Fitting a nanobody to the helices of a MerR regulatory protein

The chemical problem at this site is that oily and charged side chains lie side by side on a mostly helical surface. Leucines, isoleucines and a phenylalanine sit among glutamates and lysines, so a binder has to cover the former without stripping water from charges it cannot satisfy. The target was the MerR regulatory protein from Thermodesulfobium, possibly just one domain of it, and the binder was a 114-residue nanobody. All structures and changes in binding described here were computed, not measured.

Target sequence: MPETSGFYAISIVSKMLSIHPQTIRRYEELGLICPKKLAGKTRVFSDEDIEILKKIQEFTKDLGINIAGVEVILRLSKRVEELESEVSRLNNLLKSISQEKEGENNESR

Starting nanobody: QVQLVETGGGLVQPGGSLRLSCTASGFTFSIPVMTWYRQAPGKQRELVAVIFAGGSSSNYTDSVRGRFTISRDNTKNMVYLQMNSLKPEDTAVYYCNVLFKDSWGQGTQVTVSS

Here is the predicted structure of the unmutated complex.
């Protein structure tokens, strides 16, 4: 039976995409892909993980960027995205607080 | 709110030139990687060029290398694509994008036809 009904073992992903398993594990460590662990040990990769890996291949194979450069770019880009999301969340909170304060001032007289 | 706005497309004859611009708004920080993609009718969207923060590092697919130049203004999160020696096969809608964002603008149409 396929152990990954919609999920893939690392060896299959490695063959499918021609990416060494060590490189796939490095991307996991960077948080760029989030495989699940089956039976507490075996990594399985989703279709979403595969699509992320395919995008990485666009940079390496289609653009000719070396793998070390791509890895740094992906790590930094992911971190900036996380910080942007946090700033957006905080700005929305501040907007809500300002609207409540404006309402209180209008009622004071 | 993240928004990407592409401009500068148009109709041009083979051998002509166009300069595309992209403004990325809704970002607090300089975007580490900005890209151009294109999509021809009936084809999948394909990567064209990438530029990194600092503006001195860029890469191109073989089909556009030597003809297209990507550049950026980090202080405004703007990216440009200078397209020279245009060919009919360059006809497509051009999109800019930010790595790992699933947010796309309307794109800008480039048509190369005599």
């Amino acid at each position: 039976m396929p152990e990954t009904s919609g999920f893939y073992a690392i060896s299959i992903v490695s063959k499918m995409l021609s990416i060494h398993p060590q490189t796939i594990r490095r991307y996991e460590e960077l948080g760029l892909i989030c495989p699940k662990k089956l039976a507490g040990k075996t990594r399985v990769f989703s279709d979403e993980d595969i699509e992320i890996l395919k995008k990485i291949q666009e940079f390496t194979k289609d653009l000719g960027i070396n793998i070390a450069g791509v890895e740094v770019i992906l790590r930094l880009s992911k971190r900036v995205e996380e910080l942007e999301s946090e700033v957006s969340r905080l700005n929305n909170l501040l907007k809500s607080i300002s609207q409540e304060k404006e309402g209180e001032n209008n009622e004071s007289r | 709110q993240v928004q990407l706005v592409e401009t500068g497309g148009g109709l041009v004859q083979p051998g002509g030139s166009l300069r595309l611009s992209c403004t990325a708004s809704g970002f607090t920080f300089s975007i580490p990687v900005m890209t151009w993609y294109r999509q021809a009718p009936g084809k999948q969207r394909e990567l064209v060029a990438v530029i990194f923060a600092g503006g001195s590092s860029s890469n191109y697919t073989d089909s556009v290398r030597g003809r297209f130049t990507i550049s950026r203004d980090n202080t405004k999160n703007m990216v440009y694509l200078q397209m020279n020696s245009l060919k009919p096969e360059d006809t497509a809608v051009y999109y800019c994008n930010v790595l790992f964002k699933d947010s796309w603008g309307q794109g800008t149409q480039v048509t190369v036809s005599s």

Residues are numbered sequentially along each chain, not by an antibody scheme. A script chose the edits, and each mutant was built on and compared with the baseline, the best design up to that point.

The first mutant was Asn59Tyr, in CDR2, where the asparagine lay against the target's Leu63 and Ile65. Predicted binding was unchanged, and the edit was not kept. Tyrosine touched the same residues, while the binder's Thr61 lost contact with the target's Asp62. The larger ring apparently found nothing new to cover.

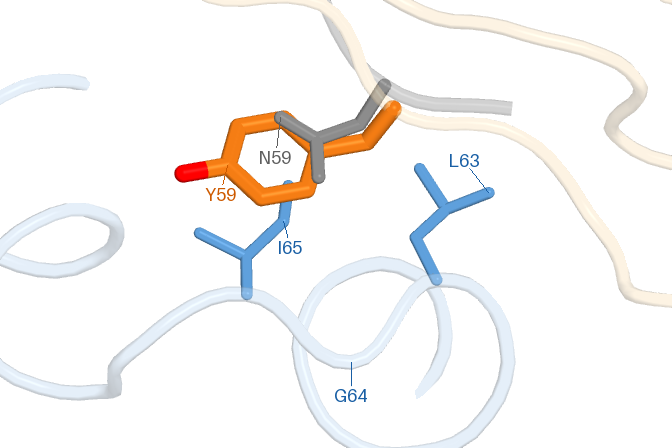
Asn59Tyr beside the target's Leu63, Gly64 and Ile65, with the old side chain gray, the new one orange and the target's residues blue. Here and below, any dashes link polar atoms that lie close in one sampled model; only those that persist from model to model count as bonds in the text.

Gly26Ser/Phe27Asp altered CDR1, where the glycine grazed the target's Glu84 and the phenylalanine rested against it. Predicted binding was sharply reduced, and the baseline stood. The mutant could not be placed reliably on the target. An aspartate near Glu84 might be repelled, and replacing glycine might restrict the loop, but the two effects could not be separated.

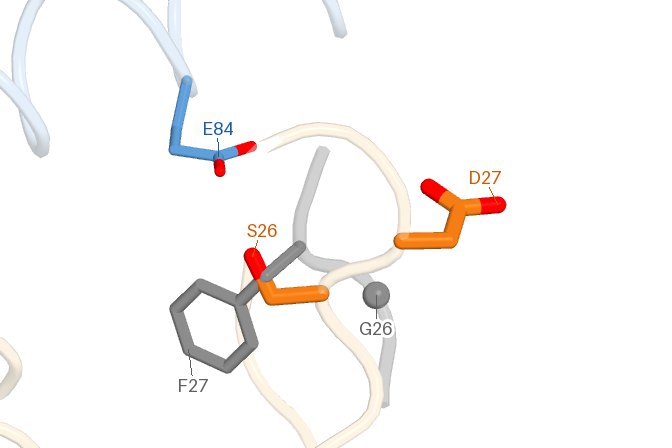
Gly26Ser/Phe27Asp laid onto the earlier design's pose, near the target's Glu84.

Pro32Arg replaced a CDR1 proline that touched the target's Ser77 and Val80. Predicted binding stayed about level, so proline remained. The arginine formed salt bridges with Glu81 and Glu84, and the binder's Ile31 reached Val80. However, the binder's Phe27 left Glu84, and its Phe29 lost both its contact with Leu83 and its backbone hydrogen bond to Glu84. Gains and losses may have cancelled.

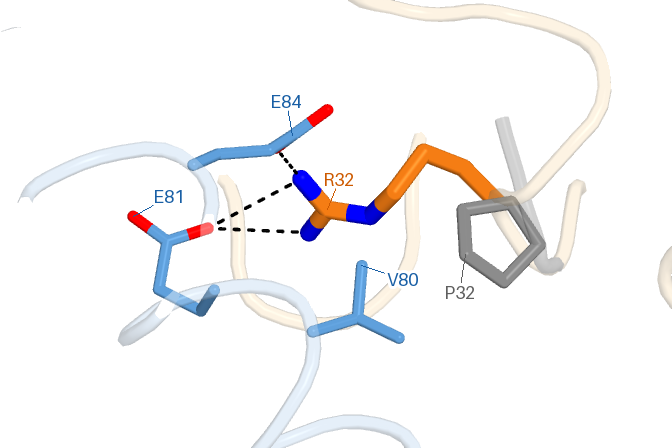
Pro32Arg with the target's Val80, Glu81 and Glu84, the old binder laid onto the new pose.

In Gly26Arg/Thr28Ala, the glycine skimming the target's Glu84 was exchanged along with a threonine that hydrogen-bonded to that glutamate through both backbone and side chain. The pair was predicted to diminish binding and was dropped. No dependable pose emerged. Alanine lacks the threonine's hydroxyl, which could explain the loss, though both mutants that replaced Gly26 fared poorly, so the glycine may also have mattered.

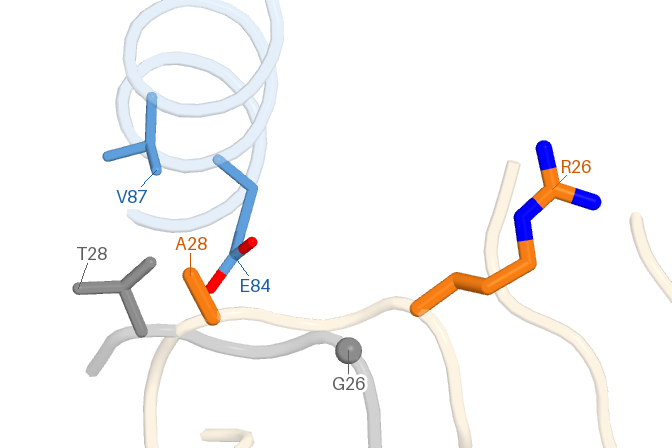
Gly26Arg/Thr28Ala near the target's Glu84 and Val87.

Phe29Trp enlarged a CDR1 ring that lay against the target's Leu83, Glu84 and Val87, at a position whose backbone also hydrogen-bonded to Glu84. The modelled interface deteriorated, and phenylalanine stayed. The mutant's placement was too uncertain to read contacts from, but the indole may have been too bulky for the space.

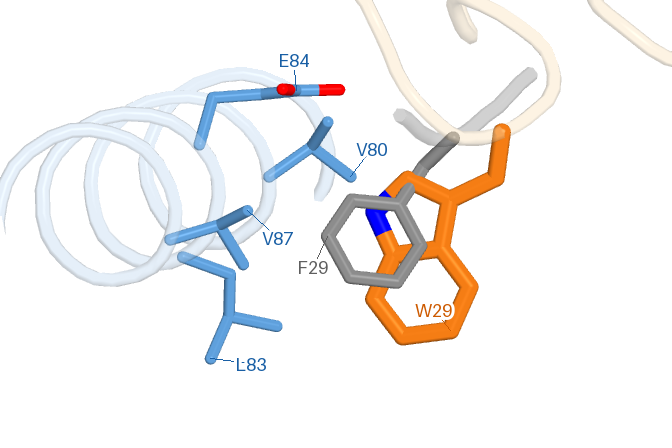
Phe29Trp laid onto the earlier design's pose, with the target's Val80, Leu83, Glu84 and Val87.

Phe29Pro removed the same ring from those same neighbours. Predicted binding was greatly reduced, and the baseline was retained. Again the pose was unresolved. Proline offers less nonpolar surface, has no amide hydrogen and constrains the backbone. Together with the tryptophan result, this suggested that phenylalanine's particular shape suited the loop.

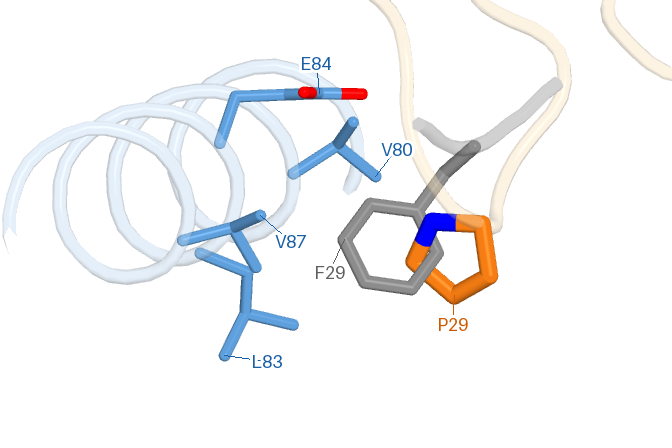
Phe29Pro laid onto the earlier design's pose, with the target's Val80, Leu83, Glu84 and Val87.

Thr35Ile/Phe100Ile combined an edit at a CDR1 threonine that had no consistent target contact with one at a CDR3 phenylalanine touching the target's Leu74 and Ser77. Predicted binding was improved, and this mutant became the baseline. Ile35 now met the target's Phe59, Ile100 lay against Val80 and Glu81, and the binder's Pro32 picked up Leu76. Covering an aromatic ring with an aliphatic side chain is a plausible gain, but neither edit was tested alone, so the credit belongs to the pair.

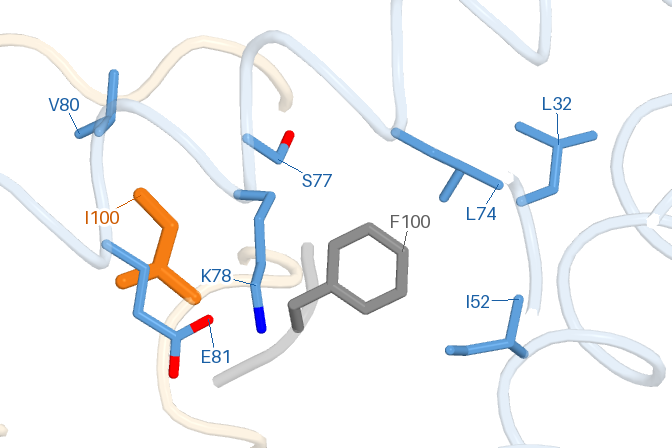
The Phe100Ile edit among target residues including Leu74, Ser77, Val80 and Glu81.

Leu99Tyr changed the adjacent CDR3 residue, which in this baseline touched the target's Lys55 and Phe59. The edit was predicted to diminish binding and was set aside. Tyrosine kept Lys55 and reached Leu74 and Ser77, but let go of Phe59. A flat ring with a polar tip probably fitted this largely nonpolar patch less well than leucine did.

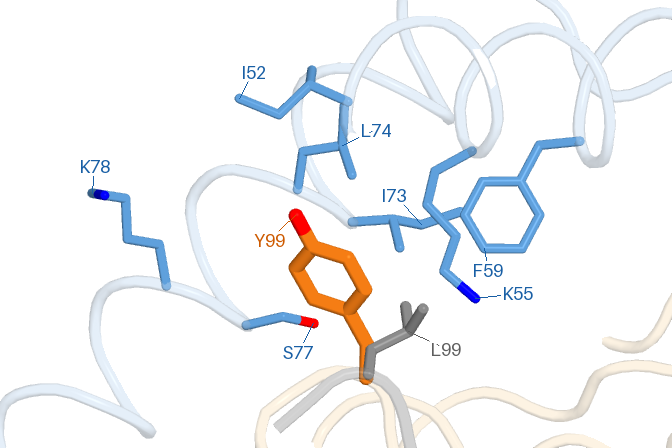
Leu99Tyr among target residues including Lys55, Phe59, Leu74 and Ser77.

Phe27Val shrank the CDR1 side chain resting on the target's Glu84. Predicted binding was essentially unchanged, and the edit was not carried forward. Valine still touched Glu84, so the aromatic ring seemed dispensable. The earlier loss with Gly26Ser/Phe27Asp was therefore more likely due to the added charge or the missing glycine.

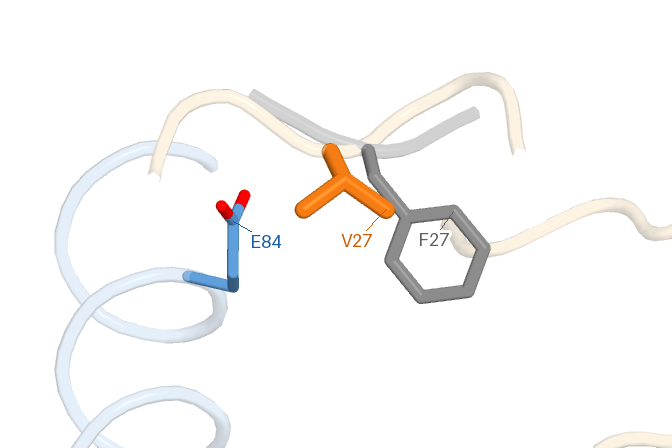
Phe27Val beside the target's Glu84.

Pro32His returned to the proline, which now lay against the target's Leu76 and Val80. The modelled interface improved, and histidine joined the baseline. It lay against Glu84 and hydrogen-bonded to it. The binder's Thr28 also settled against Glu84, its Ile31 reached Val80, and its framework Arg45 gained a salt bridge with Glu51. Phe27 and Phe29 gave up the same contacts as in the arginine mutant. A compact hydrogen-bond donor may have suited this acidic spot, although the contacts do not fully explain why histidine helped where arginine, on an earlier baseline, had not.

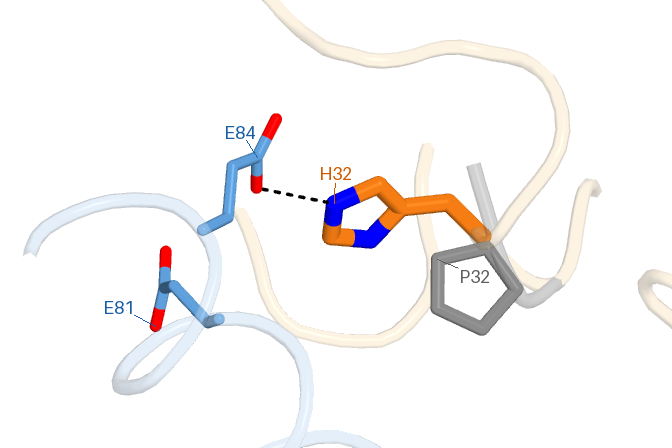
Pro32His with the target's Glu81 and Glu84, the old binder laid onto the new pose.

Thr28Ile/Ile100Ser replaced the threonine hydrogen-bonded to the target's Glu84 and the isoleucine now lying along Ser77, Lys78 and Glu81. Predicted binding was reduced, and neither edit was kept. Ile28 retained the backbone hydrogen bond but not the side-chain one, while Ser100 hydrogen-bonded to Glu81 and lost Ser77 and Lys78. Elsewhere, the binder's Arg45 lost its salt bridges to Glu51 and Glu58, Tyr37 replaced Asn97 as a partner of the target's Lys55, and Thr61 regained Asp62. Either the missing hydroxyl at 28 or the lost bulk at 100 could have been responsible.

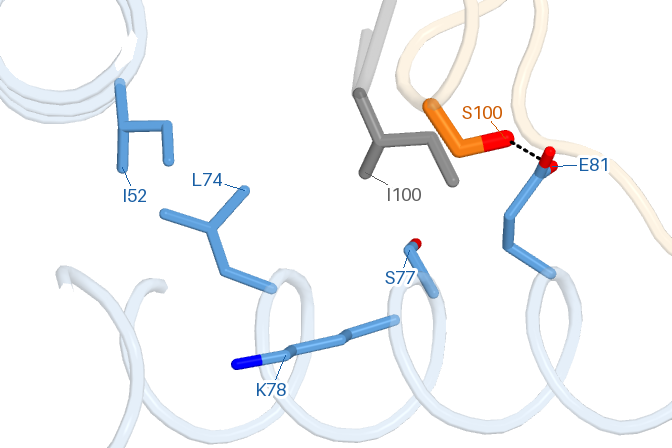
The Ile100Ser edit among target residues including Ser77, Lys78 and Glu81.

Ile100Tyr changed only that isoleucine, with its contacts to the target's Ser77, Lys78 and Glu81. The modelled interface deteriorated severely, so isoleucine stayed. Tyrosine touched Leu74, Ser77 and Lys78 and hydrogen-bonded to the backbone of Leu74, but left Glu81. The binder's Leu99 and Thr61 gained contacts, whereas Arg45 lost its salt bridges and Thr28 fitted less closely against Glu84. The ring leaned toward Leu74, as the original phenylalanine had, and may have shifted the nanobody enough to spoil distant pairings. A new hydrogen bond was no guarantee of a better design.

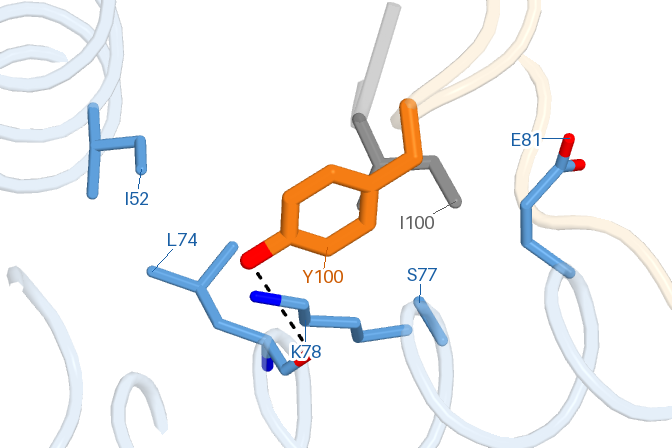
Ile100Tyr among target residues including Leu74, Ser77, Lys78 and Glu81.

Leu99Val shortened a side chain that by now touched the target's Lys55, Phe59 and Leu74, with its backbone hydrogen-bonded to Lys55. This was predicted to diminish binding greatly, and leucine was retained. Valine kept the hydrogen bond and Phe59, but its side chain reached neither Lys55 nor Leu74. Since tyrosine had also done worse, the position appeared to need leucine's length and shape.

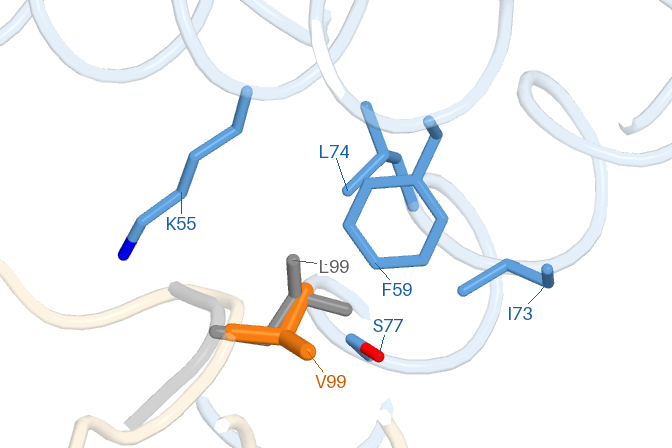
Leu99Val among target residues including Lys55, Phe59 and Leu74.

Asn59Tyr/Lys101Asn changed the asparagine touching the target's Leu63 and a CDR3 lysine that made a salt bridge with Glu81 and a backbone hydrogen bond to Lys55. Predicted binding was much reduced, and the baseline held. The model gave no trustworthy arrangement for the complex. Because Asn59Tyr alone had been neutral, the lost positive charge at 101 was the likelier cause, though that earlier test used a different baseline.

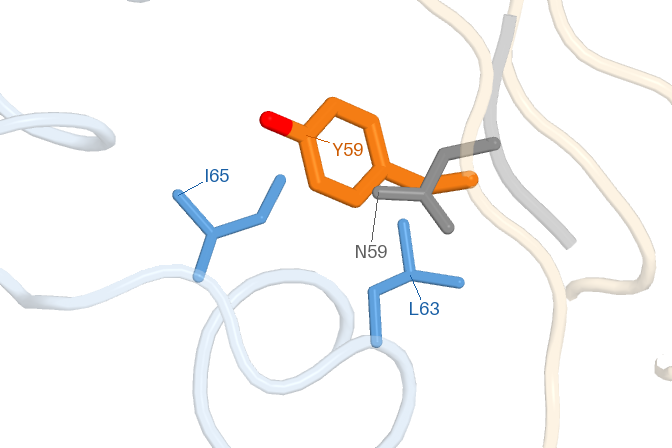
The Asn59Tyr edit beside the target's Leu63 and Ile65.

Ile31Leu swapped one isomer for another at the CDR1 position touching the target's Val80. The edit was predicted to boost binding and entered the baseline. Leucine touched the same valine, so the contacts did not explain the gain. Moving the branch away from the backbone may have eased the fit or the loop's conformation.

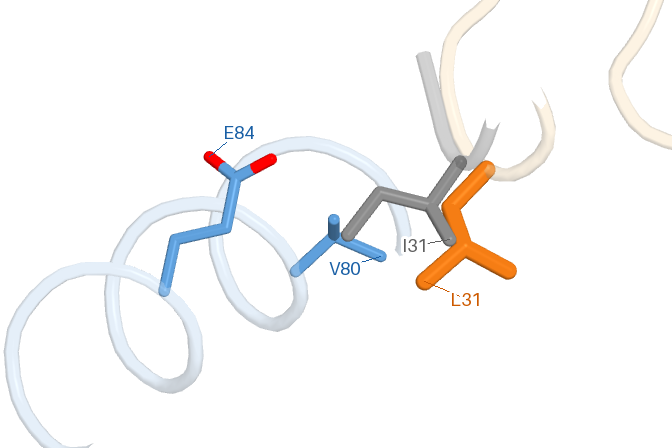
Ile31Leu near the target's Val80 and Glu84.

Leu31His/His32Arg replaced that leucine on the target's Val80 and the histidine that touched Val80 and hydrogen-bonded to Glu84. The modelled interface deteriorated, and both edits were discarded. His31 only brushed Val80, while Arg32 kept that contact and formed salt bridges with Glu81 and Glu84. The binder's Tyr37, Leu99 and Lys101 gained contacts, but Thr28 lost its side-chain hydrogen bond and Arg45 its salt bridges. Weaker cover of Val80 or displacement by the long arginine could each have contributed.

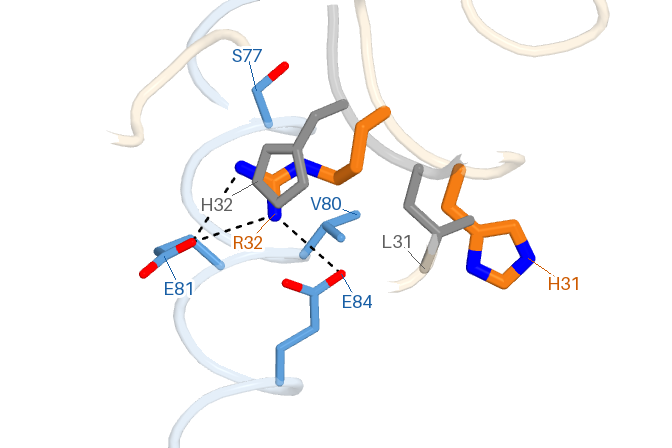
Leu31His/His32Arg with the target's Ser77, Val80, Glu81 and Glu84.

The best design overall carried Ile31Leu/Pro32His/Thr35Ile/Phe100Ile. Its predicted binding was greatly improved over the start, and its interface was modelled with confidence.

Final nanobody: QVQLVETGGGLVQPGGSLRLSCTASGFTFSLHVMIWYRQAPGKQRELVAVIFAGGSSSNYTDSVRGRFTISRDNTKNMVYLQMNSLKPEDTAVYYCNVLIKDSWGQGTQVTVSS

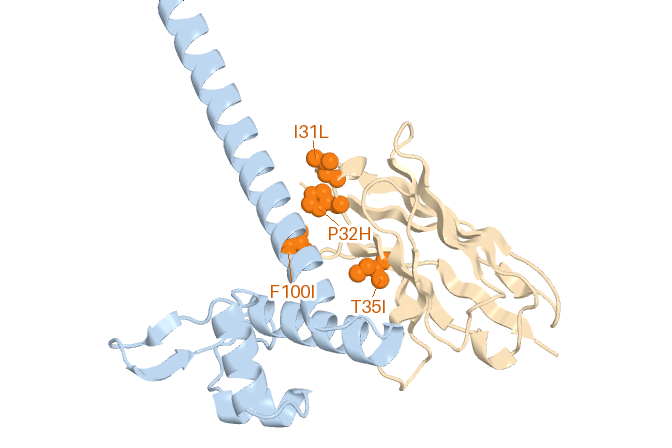
The whole final complex, with the target pale blue, the binder pale orange and the side chains that differ from the start shown as orange spheres.

For this target, the predictions favor aliphatic side chains of well-matched size over the nonpolar surface. The binder's Ile35, Leu47, Val50 and Leu99 gathered around the target's Phe59, with Leu99 also reaching Leu74 and Phe52 covering Ile73. Leucine suited position 31 against Val80, and isoleucine suited position 100 along Ser77, Lys78 and Glu81.

Around that surface, the predictions favor polar partners for the target's charges: Thr28 and His32 for Glu84, Lys101 for Glu81 and Glu84, Arg45 for Glu51 and Glu58, Tyr37 for Glu58, and Asn97 and the CDR3 backbone for Lys55. The binder's Asp102 remained close to the like-charged Glu51, a possible liability that went untested.

The predictions weigh against tyrosine at 99 or 100, valine at 99, and tryptophan or proline at 29. Less directly, since these came in pairs, they discourage replacing Gly26, Thr28 or Lys101, or putting an acid at 27. They favor new polar contacts only where the rest of the interface stays seated, because several mutants gained a hydrogen bond or salt bridge, lost others elsewhere and came out no better or worse.